The target is a bacterial protein containing a transketolase C-terminal domain, and the binder is a nanobody.

Target sequence: MTEGPVPEEEYVIDFGKGDVKRAGKDVTLIAWGGMVAKSLAVADDLARENIDVEVVDPRTLVPLDRDLLIESVKKTEHVVIAQEAVRRGGVASDLASIIQEEAFDYLDAPIQIVAGKNTPIPYNKSLESSCIPQEEDIAAGVKRAVYADQPVEDLS

Starting nanobody: QVQLVESGGGSVQAGGSLRLSCAASGTTFRLIAAGWFRQAPGKEREGVAALRVGDGGKYYADSVKGRFTVSLDNAKNTVYLQMNSLKPEDTALYYCAALVRLLDEYGRPKVKDYWGQGTQVTVSA

Structure prediction before any mutation:
């Protein structure tokens, strides 16, 4: 019998301080919990495509590090929020509301939310894993945010 | 509007336990996050414990780690702080705070902070 990992996120040194896990200039990717590692991997991959992703973990939400989030959005002008929970079941929409209210004039594109898939009961553990956003889902969200304002190609 | 009401404070000897409650009530709202803060006389307010609703992320100050547990009864919109192995240094006025989602007069979502009035905890040697 192996000892399982200890619970994560039980300790916070400074309440109300978020963390810029990776600096970037093209898009703010807000992630927490289990989405941080995937978001960092996506950011490394997309750097090869000349997309410079800033990965921000807000950490506590009471209090929320509003200045950190808003200054990141002012710089990058594009926002993706990644969460494990389905869209209704997490806080991504609430964070989007805050950003929309306080930084609307700085957004060049709609905020993108990458969230868990709505499946009532997975059949097995492999399918359970697929309900959580994967790196490709996060990458797609980043590309939707970055390329949302590009003109439609004029093809004949 | 949302109102936060703390209860469960009181006096206890060192080594004892108390459980604080923070009941959120008001117009239709949804809790996004909640936390406990404290302020001793002559000191700045400090965070004690907090949680995110949804993913269940919990945060604790180093000074209370292993002794205090924050939890939520989402059905009752009530946040708890279980305080065990209390020390005289835990003496303070304890405040609840919450981040909530509610609708404004036009039906648009708003996210606002609310604070309670506080409940006194006194731990004697």
């Amino acid at each position: 019998m192996t000892e399982g990992p200890v619970p994560e996120e039980e300790y916070v040194i400074d309440f109300g301080k978020g963390d810029v896990k990776r600096a970037g200039k093209d898009v703010t990717l807000i992630a927490w919990g289990g989405m941080v590692a995937k978001s960092l991997a996506v950011a490394d991959d997309l750097a090869r495509e000349n997309i410079d992703v800033e990965v921000v973990d807000p950490r506590t939400l009471v209090p929320l590090d509003r200045d950190l989030l808003i200054e990141s959005v002012k710089k990058t002008e594009h926002v993706v929020i990644a969460q494990e929970a389905v869209r209704r079941g997490g806080v991504a929409s609430d964070l989007a509301s805050i950003i929309q209210e306080e930084a609307f004039d700085y957004l060049d594109a709609p905020i993108q939310i990458v969230a868990g898939k709505n499946t009532p009961i997975p059949y097995n553990k492999s399918l359970e894993s697929s309900c959580i956003p994967q790196e490709e889902d996060i990458a797609a969200g980043v590309k939707r945010a970055v390329y949302a304002d590009q003109p439609v190609e004029d093809l004949s | 509007q949302v109102q936060l009401v703390e209860s469960g404070g009181g006096s206890v000897q060192a080594g004892g336990s108390l459980r604080l409650s923070c009941a959120a009530s008001g117009t239709t709202f949804r809790l996004i996050a909640a936390g406990w803060f404290r302020q001793a006389p002559g000191k700045e307010r400090e965070g004690v414990a907090a949680l995110r609703v949804g993913d269940g992320g919990k945060y604790y100050a180093d000074s209370v780690k292993g002794r205090f547990t924050v939890s939520l009864d989402n059905a009752k919109n009530t946040v708890y702080l279980q305080m065990n192995s209390l020390k005289p240094e835990d003496t303070a006025l304890y405040y609840c705070a919450a981040l909530v989602r509610l609708l404004d007069e036009y039906g648009r979502p708003k996210v606002k902070d609310y604070w309670g009035q506080g409940t006194q905890v006194t731990v004697s040697a």

The site centred on the target loop from R59 to P63, flanked by the aromatic residues F15 and W32 and by a helix bearing V91, D94 and I98. All three CDRs of the starting nanobody reached it, as did framework residue F37. Numbering runs sequentially along each chain, without an antibody scheme.

Every structure and every verdict on binding here came from computation, not measurement. Each mutant was built on the working design, the best so far, and compared with it.

## Mutant 1: L99F

Predicted binding was greatly impaired under L99F. The CDR3 leucine had rested against target L61, but phenylalanine gave no reliable model of the complex. A rigid ring may have been too bulky here, and leucine stayed.

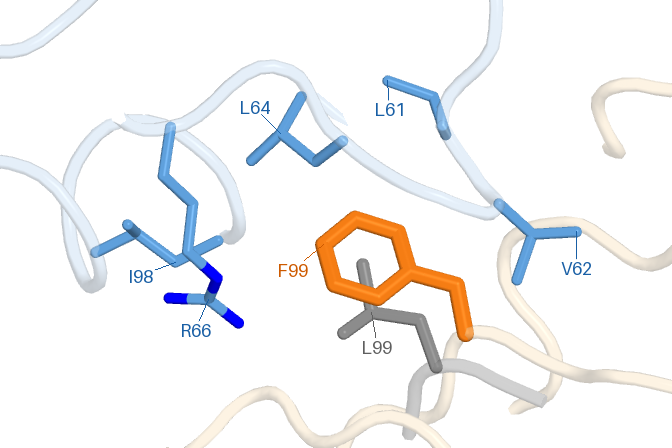
L99F near target L61, V62 and L64, with the old side chain gray, the new one orange and target residues blue. The close-ups each come from a single predicted structure, whose polar contacts are dashed; the description keeps to bonds found in a majority of the models.

## Mutant 2: G35A and R52S

Following G35A and R52S, the modelled complex was far less stable. G35 in CDR1 had grazed target V62, while R52 in CDR2 had lain against W32 and L61 and hydrogen-bonded to the backbone of R59. The mutant had no dependable placement. Losing arginine was a plausible cause, but the replacements could not be judged separately, and both were dropped.

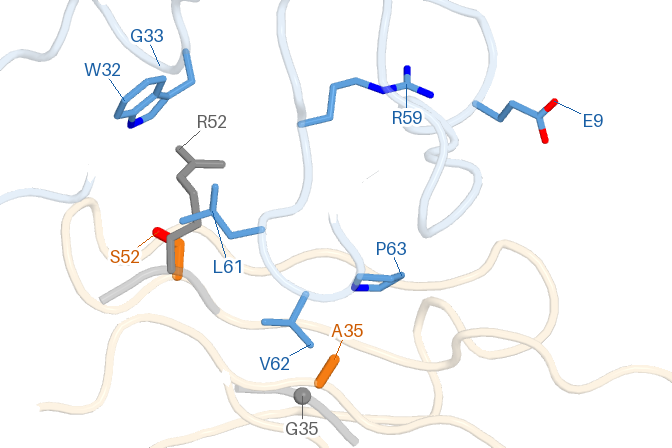
G35A and R52S beside target W32, R59, L61 and V62.

## Mutant 3: L99M

The binding outlook for L99M was positive. Methionine kept leucine's contact with target L61 and also reached L64 and I98. Its long, flexible chain probably fitted among these hydrophobic residues in a way that a ring could not. This became the working design.

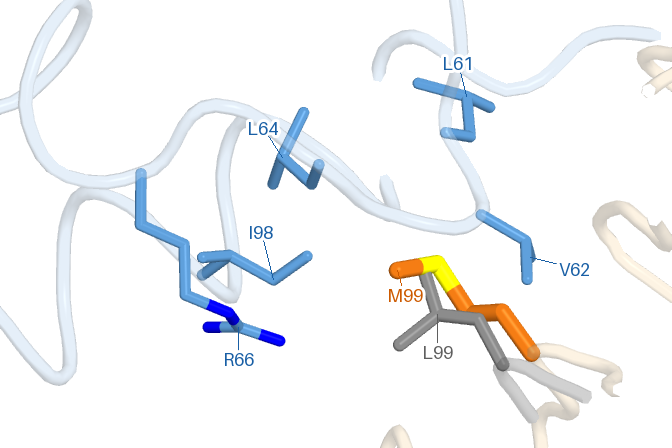
L99M among target L61, L64 and I98.

## Mutant 4: R101S

Versus the working design, R101S was predicted to bind better. The CDR3 arginine had formed a salt bridge with target D94 and a hydrogen bond to S93, whereas serine made no lasting contact. Elsewhere, binder K58 gained a backbone hydrogen bond with target E10, Y59 met E10, and Y60 met E9. Removing a bulky residue may have let the nanobody settle differently. R101S was carried forward.

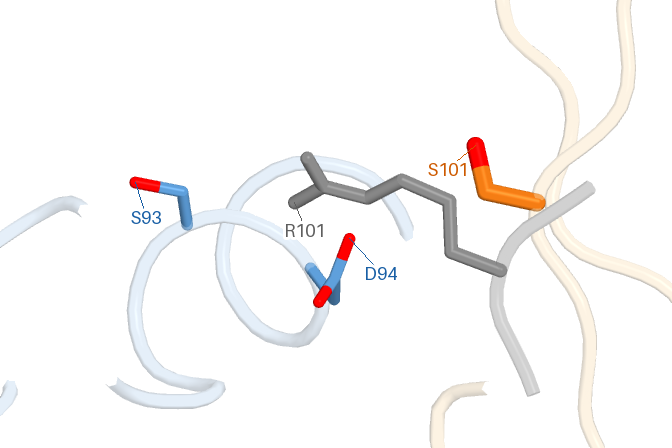
R101S next to target S93 and D94.

## Mutant 5: A50S and D55E

With A50S and D55E, both in CDR2, the computed association was much stronger. Serine kept alanine's contact with target F15, added T60 and hydrogen-bonded to the backbone of V62. Glutamate retained aspartate's hydrogen bond to W32 and reached A85, touching it and bonding to its backbone. The recent contacts with E9 and E10 disappeared. This mutant alone could not show which replacement mattered, and both joined the working design.

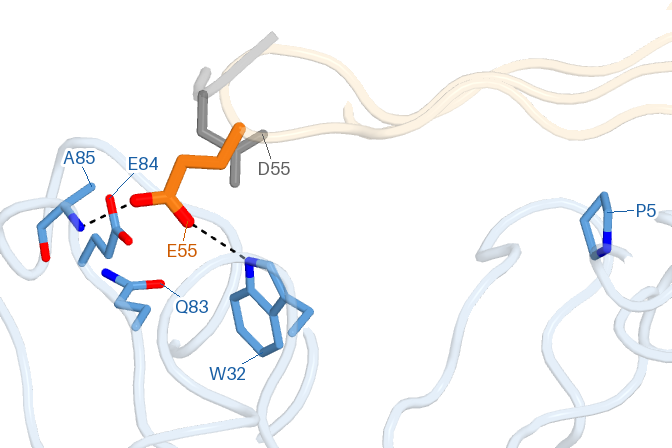
D55E near target W32, E84 and A85.

## Mutant 6: S50N

Predicted binding was impaired under S50N. Like serine, asparagine touched target F15 and T60 and bonded to the V62 backbone, so the contacts did not explain the loss. The larger amide may simply have fitted less comfortably. Serine stayed.

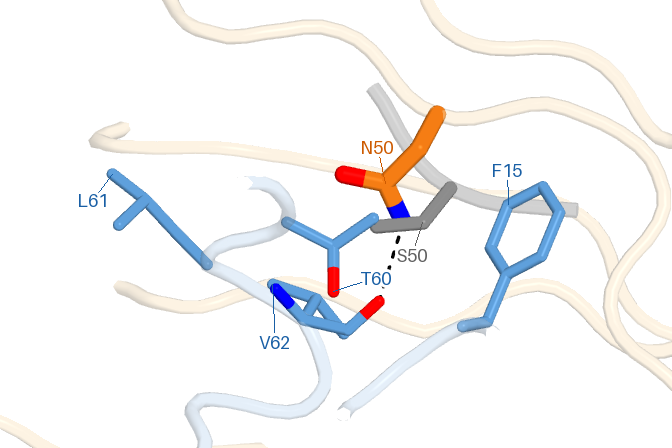
S50N beside target F15, T60 and V62.

## Mutant 7: R52D

Following R52D, the modelled complex was much less stable. Arginine had spanned target W32, L61 and V91 while bonding to the R59 backbone, and aspartate kept only L61. Binder E55 also lost its packing against A85, and M99 against L61. A short acid can neither reach as far nor donate arginine's hydrogen bonds, which probably accounted for the loss. R52 was retained.

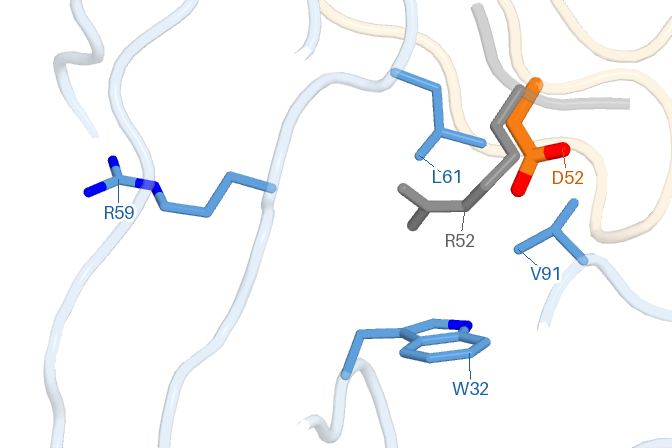
R52D among target W32, R59, L61 and V91.

## Mutant 8: A98V

The binding outlook for A98V was neutral. At this CDR3 position, alanine and valine both merely brushed target V62, so the extra methyl groups apparently found little to do. The working design kept alanine.

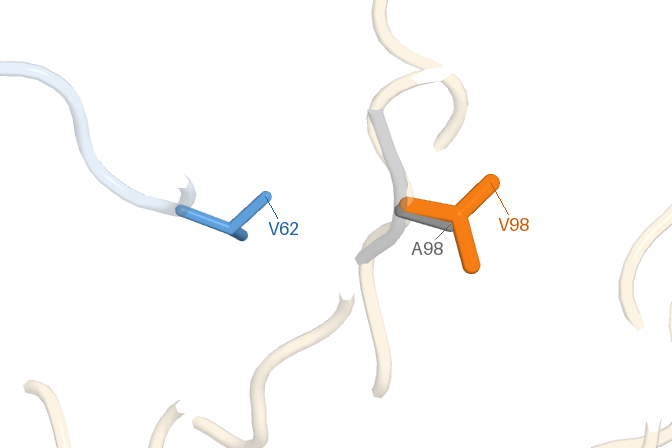
A98V near target V62.

## Mutant 9: M99S

M99S was predicted to bind far worse than the working design. In place of methionine's packing against target L61, L64 and I98, serine only skimmed L61 and V62. Binder I32 also lost touch with V91. A small polar residue probably left the hydrophobic patch unfilled, and methionine stayed.

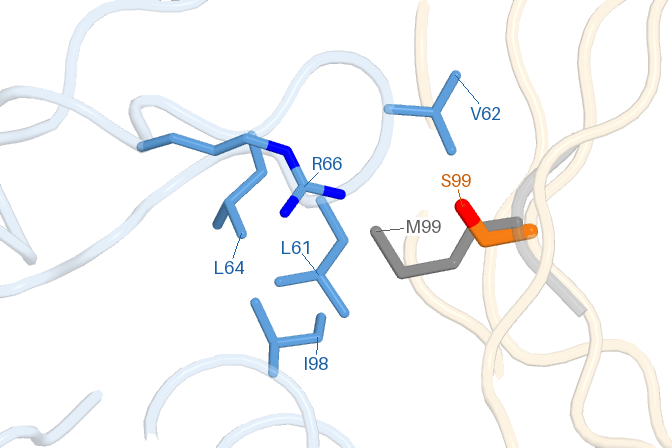
M99S with target L61, V62, L64 and I98.

## Mutant 10: E55D

In the E55D mutant, the computed association was about as strong as in the working design. Aspartate gave up glutamate's hydrogen bonds to target W32 and A85, and only grazed W32. Because this undid one half of mutant 5 at no clear cost, it pointed to A50S as the main source of that gain. E55 remained in place.

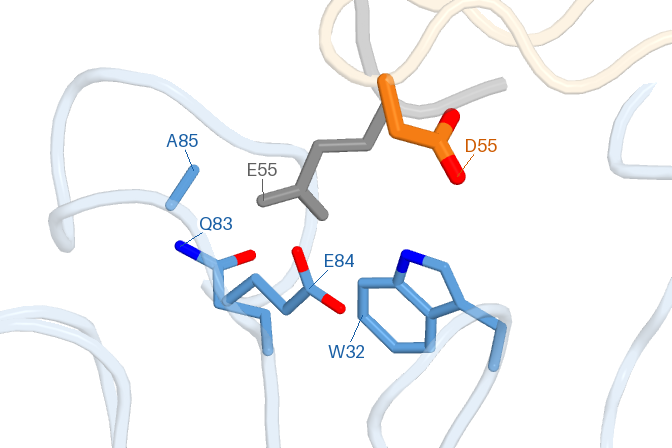
E55D beside target W32 and A85.

## Mutant 11: S50M

Predicted binding was severely impaired under S50M. Methionine lay against target F15, T60 and V62 but lacked serine's hydrogen bond to the backbone. Binder Y59 left R59 for Y11 and I13, and Y60 met E10. The longer side chain seemed to have displaced its neighbours, and it was not adopted.

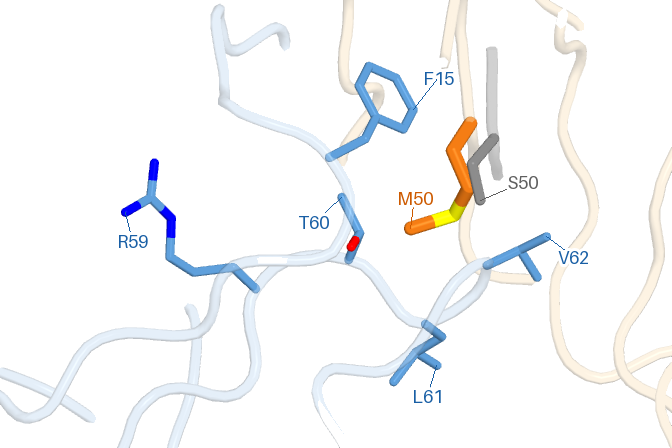
S50M among target F15, T60 and V62.

## Mutant 12: S101G

Following S101G, the modelled complex was about equally stable. Serine had been only in marginal contact with target D94, and glycine made no consistent contact. This suggested that R101S had helped by removing arginine, with little owed to the hydroxyl. Serine stayed.

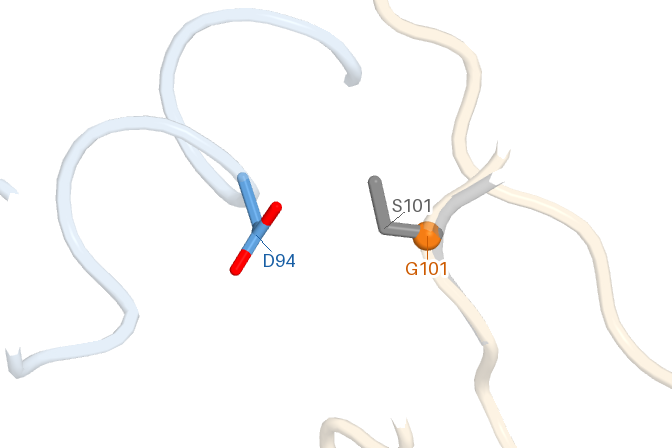
S101G near target D94.

## Mutant 13: R30L

The binding outlook for R30L was strongly negative. The CDR1 arginine had formed a salt bridge with target D94, while leucine found no steady partner. Binder R52 also lost contact with V91. Unlike the charge at position 101, this one appeared important, and R30 was kept.

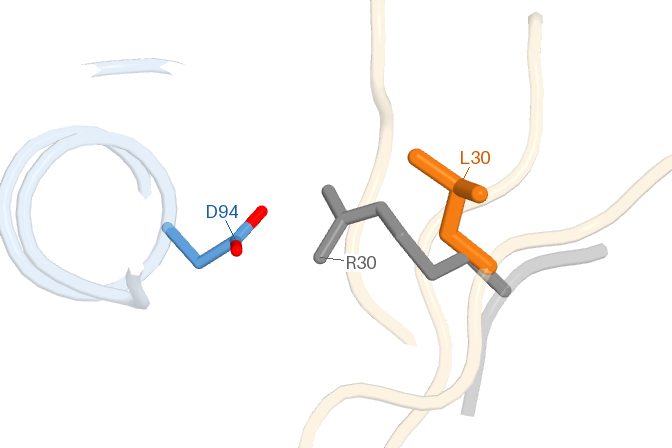
R30L opposite target D94.

## Mutant 14: A33Q and R52N

Together, A33Q and R52N were predicted to bind far worse. A33 in CDR1 had sat against target L61, and R52 had engaged W32, R59, L61 and V91. No convincing complex emerged. Glutamine may have crowded L61, or asparagine may have been too short to stand in for arginine. The pair left the cause unresolved, and neither was kept.

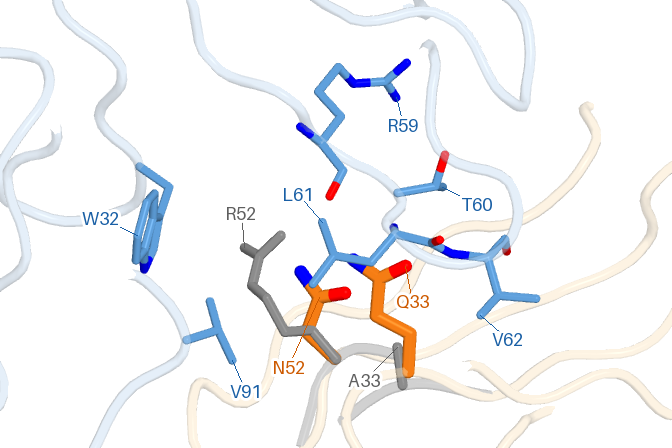
A33Q and R52N, overlaid on the earlier design's pose, near target W32, R59, L61 and V91.

## Mutant 15: Y59W

In the Y59W mutant, the computed association was much weaker. The CDR2 tyrosine had nestled against target F15, R59 and T60. Tryptophan met V12 instead, the nanobody shifted, and its M99 lost contact with L64. The double ring probably could not occupy the same space, so tyrosine stayed.

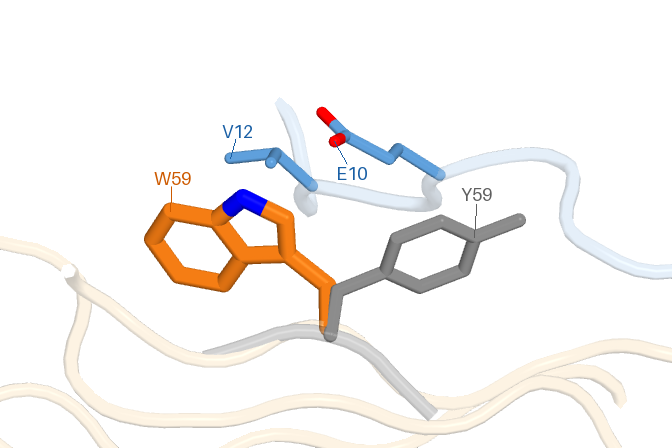
Y59W near target E10 and V12, with the old binder overlaid on the new pose.

## Mutant 16: S101N

Predicted binding was essentially preserved under S101N. Asparagine formed a hydrogen bond to target D94, which serine had scarcely reached, yet brought no clear benefit. Such a bond may do little more than replace one with water. The working design was unchanged.

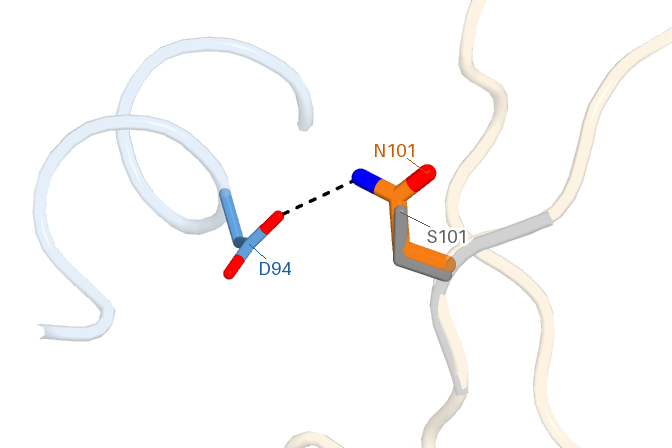
S101N next to target D94.

## Mutant 17: S50R

Following S50R, the modelled complex was far less stable. Serine had fitted against target F15 and T60 and bonded to the V62 backbone, but with arginine the nanobody could not be placed reliably. Together with the asparagine and methionine results, this suggested a tight limit on size. Serine was retained.

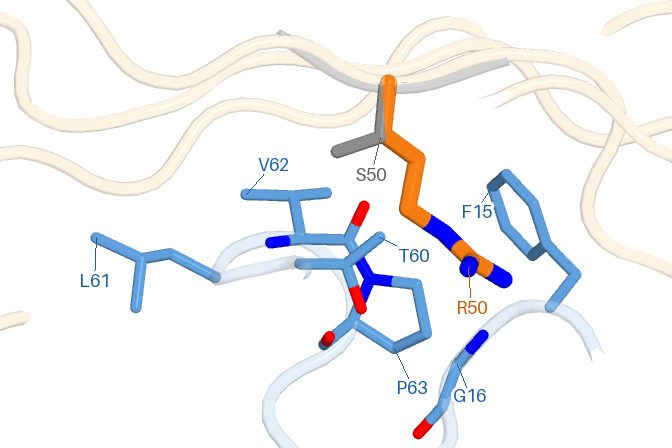
S50R, overlaid on the earlier design's pose, beside target F15, T60 and V62.

## Mutant 18: R30N

The binding outlook for R30N was negative. Asparagine lost the salt bridge to target D94 and made no stable contact of its own, although binder E55 gained one with E84. The predicted penalty was milder than with leucine, perhaps because a polar residue better suited the acidic neighbourhood. Arginine stayed.

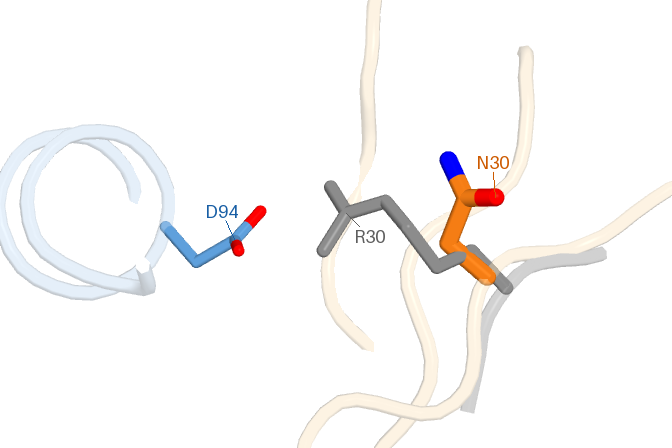
R30N opposite target D94.

## What this target wants

The best design was mutant 5, carrying A50S, D55E, L99M and R101S. It was predicted to bind far better than the starting nanobody, with a confidently modelled interface.

Final nanobody: QVQLVESGGGSVQAGGSLRLSCAASGTTFRLIAAGWFRQAPGKEREGVASLRVGEGGKYYADSVKGRFTVSLDNAKNTVYLQMNSLKPEDTALYYCAAMVSLLDEYGRPKVKDYWGQGTQVTVSA

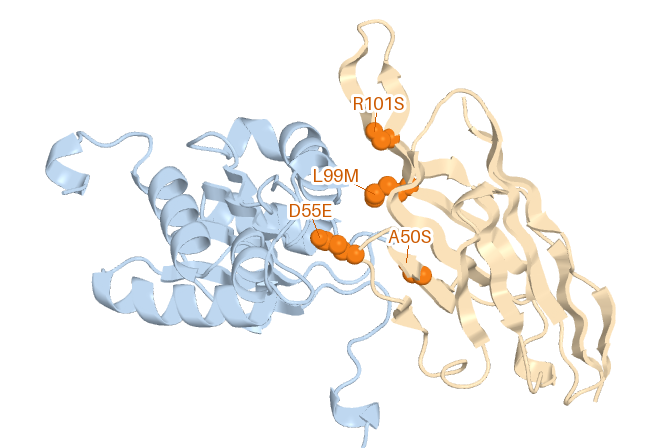
The final complex, with the target pale blue, the binder pale orange and side chains that differ from the start as orange spheres.

The predictions favored a close fit around the target's R59 to L64 loop. Binder position 50 did best with serine, small enough to sit by F15 and T60 while bonding to the V62 backbone. Position 99 did best with flexible, hydrophobic methionine against L61, L64 and I98. Arginine was preferred at 52, for its reach across W32, L61 and V91 and its bond to the R59 backbone, and at 30, for its salt bridge to D94. Tyrosine suited position 59 better than tryptophan.

Binder I32, A33, F37 and V111 supplied further packing, and D113 paired with target R66, though none was tested on its own. There was more freedom at 55 (aspartate or glutamate), 98 (alanine or valine) and 101 (serine, glycine or asparagine).

The predictions argued against residues larger than serine at 50, phenylalanine or serine at 99, tryptophan at 59, arginine at 101, and giving up R30 or R52. Added hydrogen bonds at 55 and 101 made little difference, so a new contact alone was a poor guide to a better design.